A Nanobody Against a Ubiquitin-Like Domain

A phenylalanine projected from a helix at the center of this binding site, offering an aromatic ring for a binder to cover. The target was an animal ubiquitin-like domain-containing protein, possibly represented here by just one domain, and the binder was a nanobody. All structures and binding effects described here were computed, and none was measured.

Target sequence: MPKVKLHYTLEGDTSVIATLSANISKMEFIFRGLPGAPENYKPTKLETADGSPITDYSLPPPDTVYVVGIKV

Starting nanobody: QVQLVESGGGSVQAGGSLRLSCVASGDISSIQAMGWFRQAPGKEREGVAALLVGSGNTYYADSVKGRFTVSLDNAKNTVYLQMNSLKPEDTALYYCAALALVPYGGGTYVLETYWGQGTQVTVSA

Predicted starting complex, target first:
């Protein structure tokens, strides 16, 4: 099972506020069961490293995923 | 807010069939995906099946492919899991899940995942 590196960011900011590498099942990926999320954080979207939206879950996740969100 | 209520669990002999139902209510227009997870005692929760609402695309765990089918009845806001050729290894508490894109204020939307309470499936040899 491939590892995915998760970078957590905030909307409008390219700075990474948390990082974790984990093996993530496809179903956990679809339903946003993503480990290592910061406290008081809600995701708004997932992107590839080049900023493309991740919306096609028939493909394996890329090696690096940017989780974009907001502090709540 | 989205509420999810599962039903249809029960006991069945190996080789049998069951159909689970999950009725969604509340802010259901925001739902992007619905699916099923399961957890057996002493094991980690695992994903079983998922359906993306917009595309209708479905995804299955390898252990259930060809035996289980996820489907959606939009008129009833109900996702189903048809489980055929059941095995003792399928014994678990089955949870419905929904991924929703919900408003958070100021024109911002967030992704929220909602879970049901679960329905027990027991398959005896």
């Amino acid at each position: 099972m491939p590892k995915v590196k998760l970078h957590y960011t905030l909307e409008g900011d390219t700075s990474v506020i948390a990082t974790l590498s984990a093996n993530i099942s496809k179903m956990e990926f679809i339903f946003r069961g993503l480990p290592g999320a910061p406290e008081n954080y809600k995701p708004t979207k997932l992107e590839t490293a080049d900023g493309s939206p991740i919306t096609d879950y028939s493909l394996p996740p890329p090696d690096t995923v940017y989780v974009v969100g907001i502090k709540v | 807010q989205v509420q999810l209520v599962e039903s249809g669990g029960g006991s069945v002999q190996a080789g049998g069939s069951l159909r689970l139902s999950c009725v969604a209510s509340g802010d259901i227009s925001s739902i992007q995906a619905m699916g099923w997870f399961r957890q057996a005692p002493g094991k980690e929760r695992e994903g079983v099946a998922a359906l993306l609402v917009g595309s209708g695309n479905t995804y299955y765990a390898d252990s259930v492919k060809g035996r289980f089918t996820v489907s959606l009845d939009n008129a009833k806001n109900t996702v189903y899991l048809q489980m055929n050729s059941l095995k003792p290894e399928d014994t678990a508490l089955y949870y419905c899940a929904a991924l929703a894109l919900v408003p958070y204020g100021g024109g911002t939307y967030v992704l929220e995942t909602y879970w049901g309470q679960g329905t027990q499936v027991t398959v005896s040899a």

Residues are numbered sequentially along each chain, without an antibody numbering scheme. The phenylalanine was target F31, which shared a helical surface with K26, M27 and I30. Nearby lay the target's loop residues R32, Y57, S58 and V72 and its strand residues K42, P43, T44 and I70. The starting nanobody surrounded F31 with A33, F37, A50, A97, L99 and T113, while its CDR2 loop faced the helix and its CDR3 loop reached the strands. Every substitution was made in the nanobody, on the best design so far, called the template.

With L99→Y + Y109→G, both in CDR3, predicted binding moved neither up nor down appreciably. The tyrosine kept the leucine's contacts with target F31 and R32 and added a hydrogen bond to R32, while position 109 only grazed target T44 in either form. Elsewhere, the salt bridge from framework R45 to target E28 disappeared. Gains and losses may have canceled, and the template was retained.

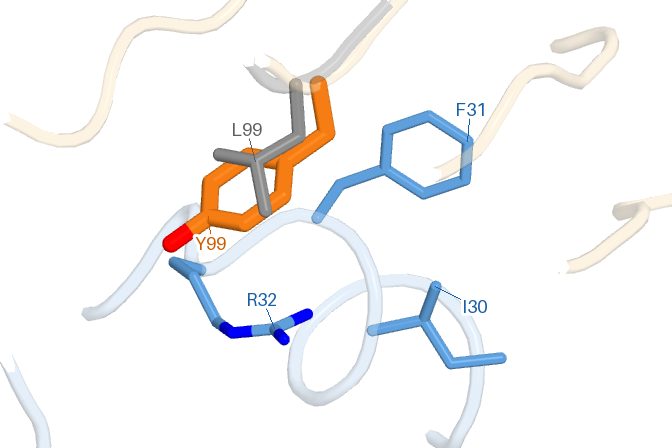
L99→Y is shown near target I30, F31 and R32, with the old side chain gray, the new one orange and target residues blue, as in the other close-ups. The close-ups each come from a single predicted structure, whose polar contacts are dashed; the description keeps to bonds found in a majority of the models.

The variant bearing Y59→K + A97→N was predicted to engage the target less tightly than the template. Y59 in CDR2 had lain against target K26, M27, I30, Y57 and S58, and A97 in CDR3 against F31. No reliable bound arrangement emerged for the variant. Both substitutions put polar groups on a largely hydrophobic surface, a plausible cost, but their effects could not be separated.

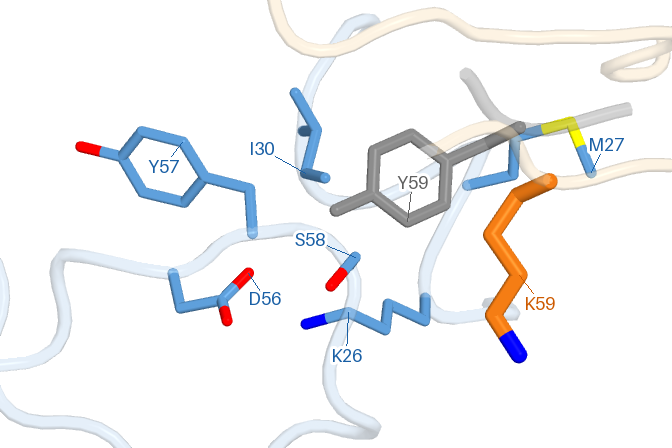
Y59→K is shown with target K26, M27, I30, D56, Y57 and S58.

For Y109→D, the computed affinity showed no real departure from the template. Aspartate, like tyrosine, made only glancing contact with target T44. Binder L52 gained contact with target I30, while the R45 salt bridge and the contact of binder Y59 with target Y57 were lost. Position 109 appeared too peripheral for its chemistry to matter much, and the substitution was not kept.

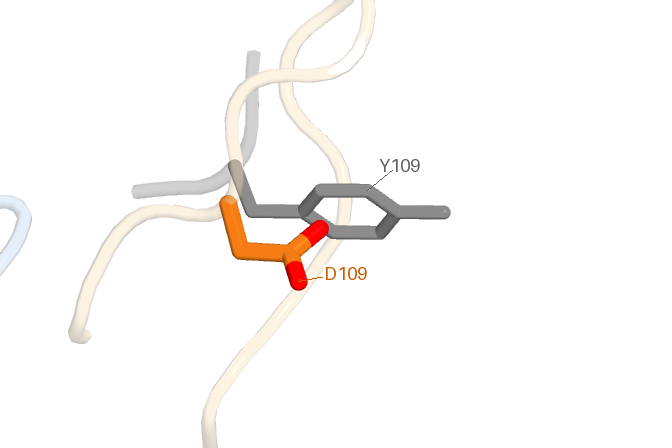
Y109→D is shown, with no target residue near enough to be drawn.

Once G35→L was introduced in CDR1, the nanobody was predicted to bind far more loosely. The glycine had sat just within reach of target F31, and the leucine variant could not be placed on the target with confidence. A hydrophobic side chain usually suits an aromatic neighbor, but here it probably had no room.

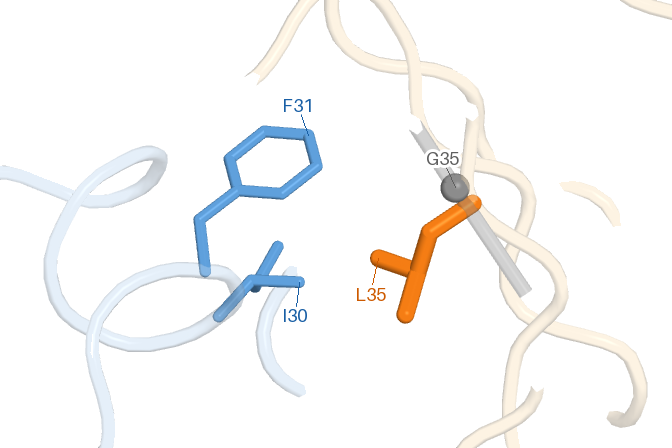
G35→L is shown beside target I30 and F31.

After N57→Y + L111→W, modelled binding moved sharply upward. In CDR2, the asparagine had made no lasting contact, whereas the tyrosine rested against target K26 and S58. In CDR3, the tryptophan preserved the leucine's contacts with target R32, P43 and T44, including the backbone hydrogen bond to P43, and extended to K45 and L46. Binder A50 shifted from target F31 to I30, and L52 gained I30 and S58, although the R45 salt bridge was lost. The larger rings plausibly buried more surface on both flanks of the site, but neither was tested alone. This variant became the template.

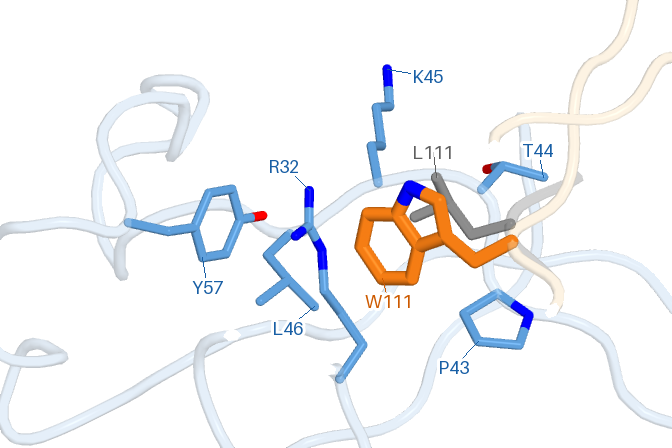
L111→W is shown with target R32, P43, T44, K45, L46 and Y57.

The nanobody carrying L52→Q in CDR2 was expected to hold the target less tightly than the new template. Leucine had touched target I30, Y57 and S58, but glutamine kept only Y57. Its polar amide was presumably a poor replacement for a branched hydrocarbon beside I30, so leucine stayed.

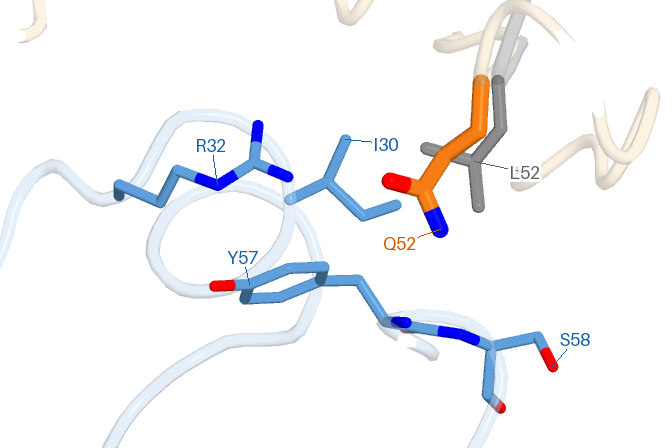
L52→Q is shown with target I30, R32, Y57 and S58.

G35→S brought a large decline in predicted affinity. Serine made fuller contact with target F31 than glycine had, yet that contact brought no benefit. Together with the leucine result, this suggested that even a small side chain crowded the space for the ring, or disturbed a backbone shape that depended on glycine.

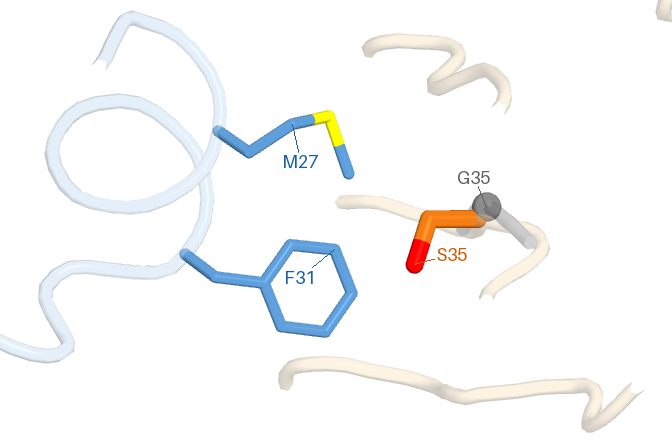
G35→S is shown beside target M27 and F31.

With G35→E + Y104→D in place, the nanobody bound far more loosely in the model. G35 had bordered target F31, and Y104 in CDR3 had covered target I70 and V72. The variant had no dependable binding geometry. Both carboxylates would have faced nonpolar groups, but given the earlier results at position 35, the cost of Y104→D itself remained unknown.

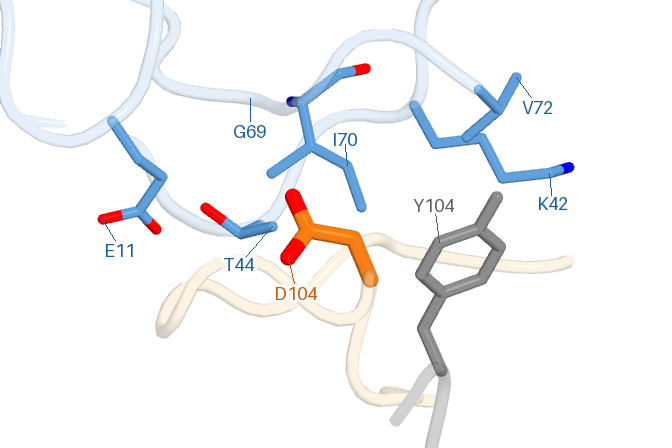
Y104→D is shown with the variant laid onto the earlier design's pose, near target E11, K42, T44, G69, I70 and V72.

Following Y59→R, computed binding fell steeply. The template's tyrosine lay against target K26 and M27. Arginine touched K26 and I30 and formed a hydrogen bond to the backbone of target S58, but it gave up M27, as did binder A50. It also brought a positive charge close to that of K26. Repulsion and poorer coverage of the methionine probably outweighed the new bond, which would also fit the earlier variant with lysine here.

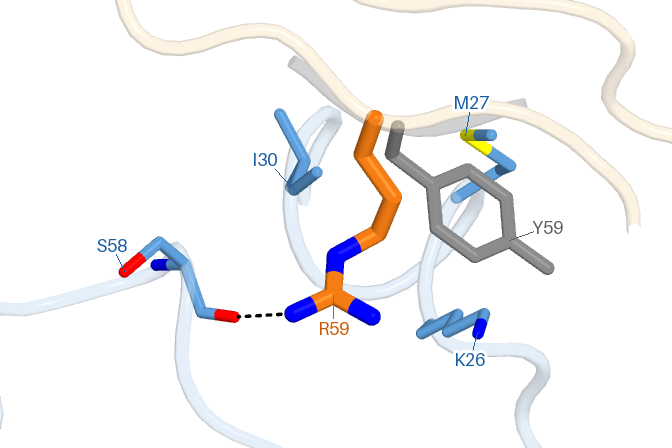
Y59→R is shown with target K26, M27, I30 and S58.

The variant bearing L52→R was predicted to engage the target far less tightly than the template. Like glutamine, arginine kept contact with target Y57 and lost I30 and S58. It also placed its charge near target R32, which may explain why the penalty was larger. New contacts from binder A50 to target F31 and from binder Y57 to target Y57 did not compensate.

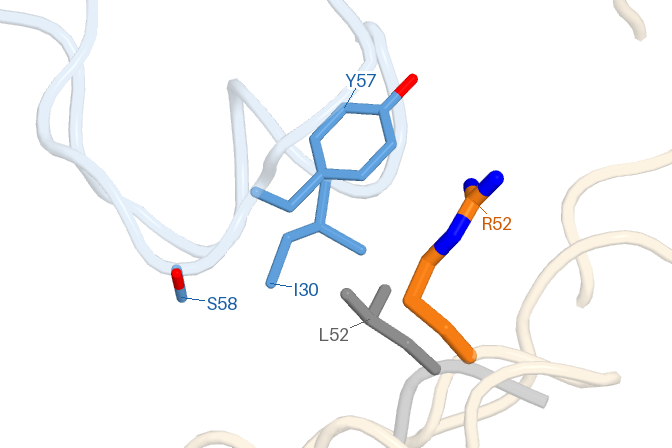
L52→R is shown with target I30, Y57 and S58.

For Y59→F, predicted affinity was essentially unchanged. Phenylalanine covered target K26 and M27 as tyrosine had, while binder A50 gained contact with target F31 and T113 gained a hydrogen bond to its backbone. The hydroxyl therefore seemed dispensable as long as the ring remained. The template kept its tyrosine.

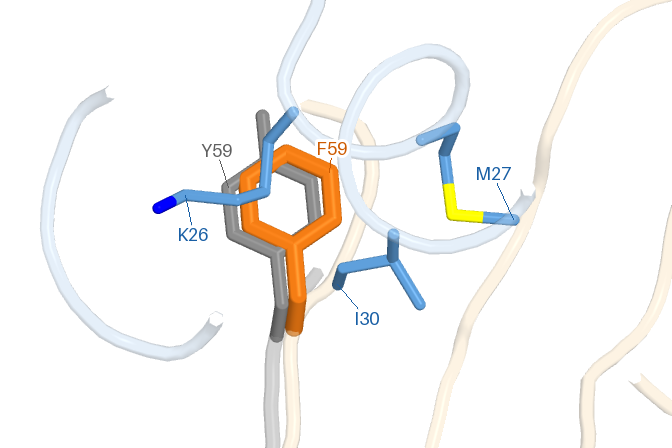
Y59→F is shown with target K26, M27 and I30.

Once Y104→F + T108→M were introduced in CDR3, the nanobody was expected to bind much as before. Position 104 still lay over target I70 and V72, and position 108 still touched I70. This nonpolar patch apparently accepted either pair, with no clear reward for greater hydrophobicity. Neither substitution was carried forward.

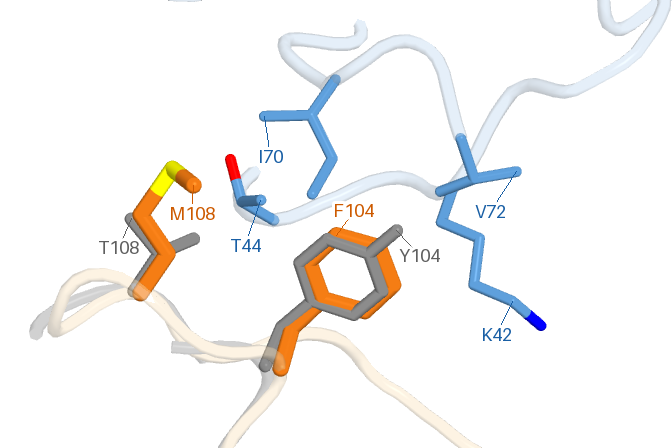
Y104→F + T108→M is shown with target K42, T44, I70 and V72.

After L101→E in CDR3, modelled binding moved upward. Neither leucine nor glutamate made persistent contact with the target, so the contacts did not explain the gain. An effect on loop shape or a longer-range attraction to the site's basic residues was possible but unproven. This variant became the template.

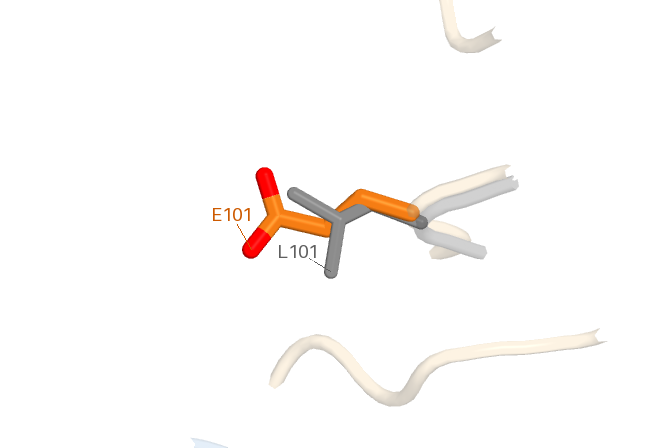
L101→E is shown, with no target residue within drawing range.

The nanobody carrying Y59→L was predicted to grip the target less tightly than the template. Leucine still touched target K26 and M27, but its neighbors rearranged. Binder F37 traded target M27 for E28, A50 traded I30 for F31, A33 gained F31, and T108 lost I70. Since phenylalanine had been tolerated, a broad, flat ring seemed to seat this part of the interface better than an aliphatic side chain.

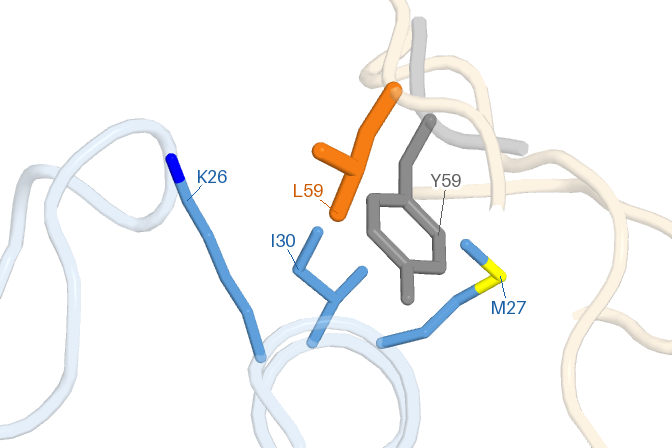
Y59→L is shown with target K26, M27 and I30.

Q32→I + L99→S produced a decline in computed affinity. In CDR1, binder Q32 had formed a hydrogen bond to target R32, which isoleucine could not replace. Serine at 99 kept contact with target F31 and bonded to the backbone of I30, but lost R32. Binder A33 and A50 gained contact with F31, while binder Y57 lost target K26. Reduced engagement of R32 may have been responsible, although neither substitution was isolated.

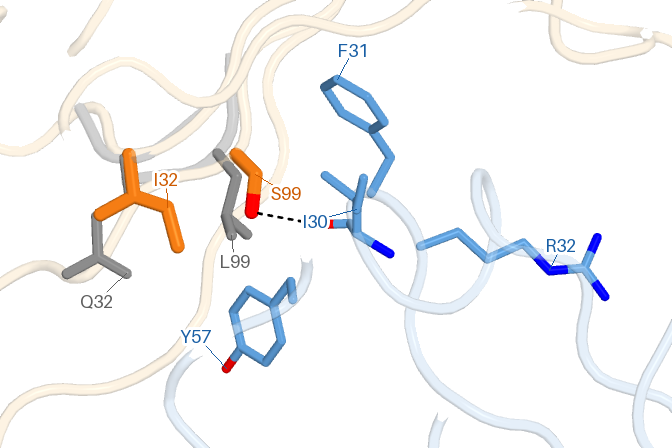
L99→S + Q32→I is shown with target I30, F31, R32 and Y57.

With Q32→E in place, the nanobody was predicted to bind about as before. The hydrogen bond to target R32 became a salt bridge. An exposed charge pair often gains little because both partners must shed water, which may have applied here. Glutamine was retained.

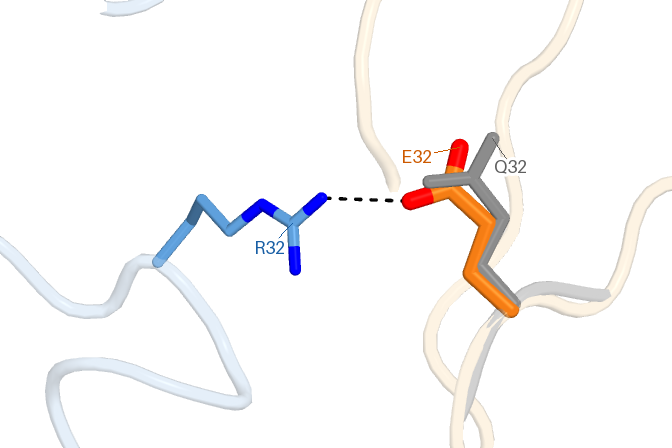
Q32→E is shown beside target R32.

Following L99→G, predicted binding moved upward. Glycine gave up the leucine's contact with target R32 and scarcely reached F31. However, binder A33 now touched F31, and W111 both lay against it and formed a hydrogen bond to its backbone. W111 withdrew from target T44 and K45, and binder Y57 from K26. Removing the side chain probably let the tryptophan settle toward F31. That shift had not appeared in the serine variant, and the tolerated tyrosine at 99 had been tested before W111 was present. The glycine was kept.

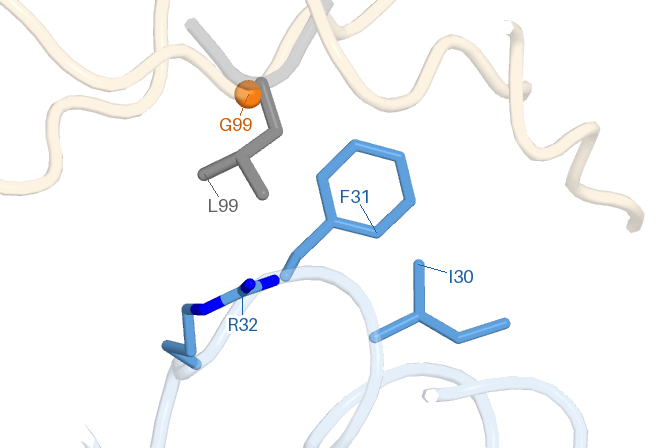
L99→G is shown with target I30, F31 and R32.

This last variant was the best overall. It carried N57→Y + L99→G + L101→E + L111→W and was predicted to bind far better than the starting nanobody, with a confidently modelled interface.

Final nanobody: QVQLVESGGGSVQAGGSLRLSCVASGDISSIQAMGWFRQAPGKEREGVAALLVGSGYTYYADSVKGRFTVSLDNAKNTVYLQMNSLKPEDTALYYCAAGAEVPYGGGTYVWETYWGQGTQVTVSA

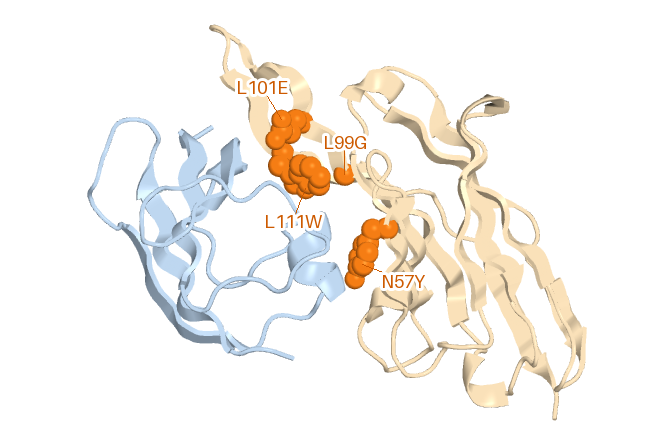
The final complex is shown with the target pale blue, the nanobody pale orange and the side chains that differ from the start as orange spheres.

The predictions favored a binder that enclosed target F31 without crowding it. Binder A33, F37, A97 and W111 surrounded the ring, and W111 and T113 bonded to its backbone. Glycine was preferred at 35 and, with tryptophan at 111, also at 99. Along the helix, the favored residues were an aromatic at 59 against target K26 and M27, and leucine at 52 against target I30, Y57 and S58. Tyrosine at 57, beside target S58, was favored jointly with W111.

On the strand side, the favored designs covered target I70 and V72 with an aromatic at 104, supported at I70 by T108 and V110. They also kept the backbone bond from 111 to target P43 and the salt bridge from E112 to target K42. Glutamate was favored at 101 for unclear reasons, while position 109 appeared permissive. The changes to avoid, according to the predictions, were adding a side chain at 35, removing the ring at 59, making 52 polar, and placing positive charge at 59 or 52, near target K26 or R32.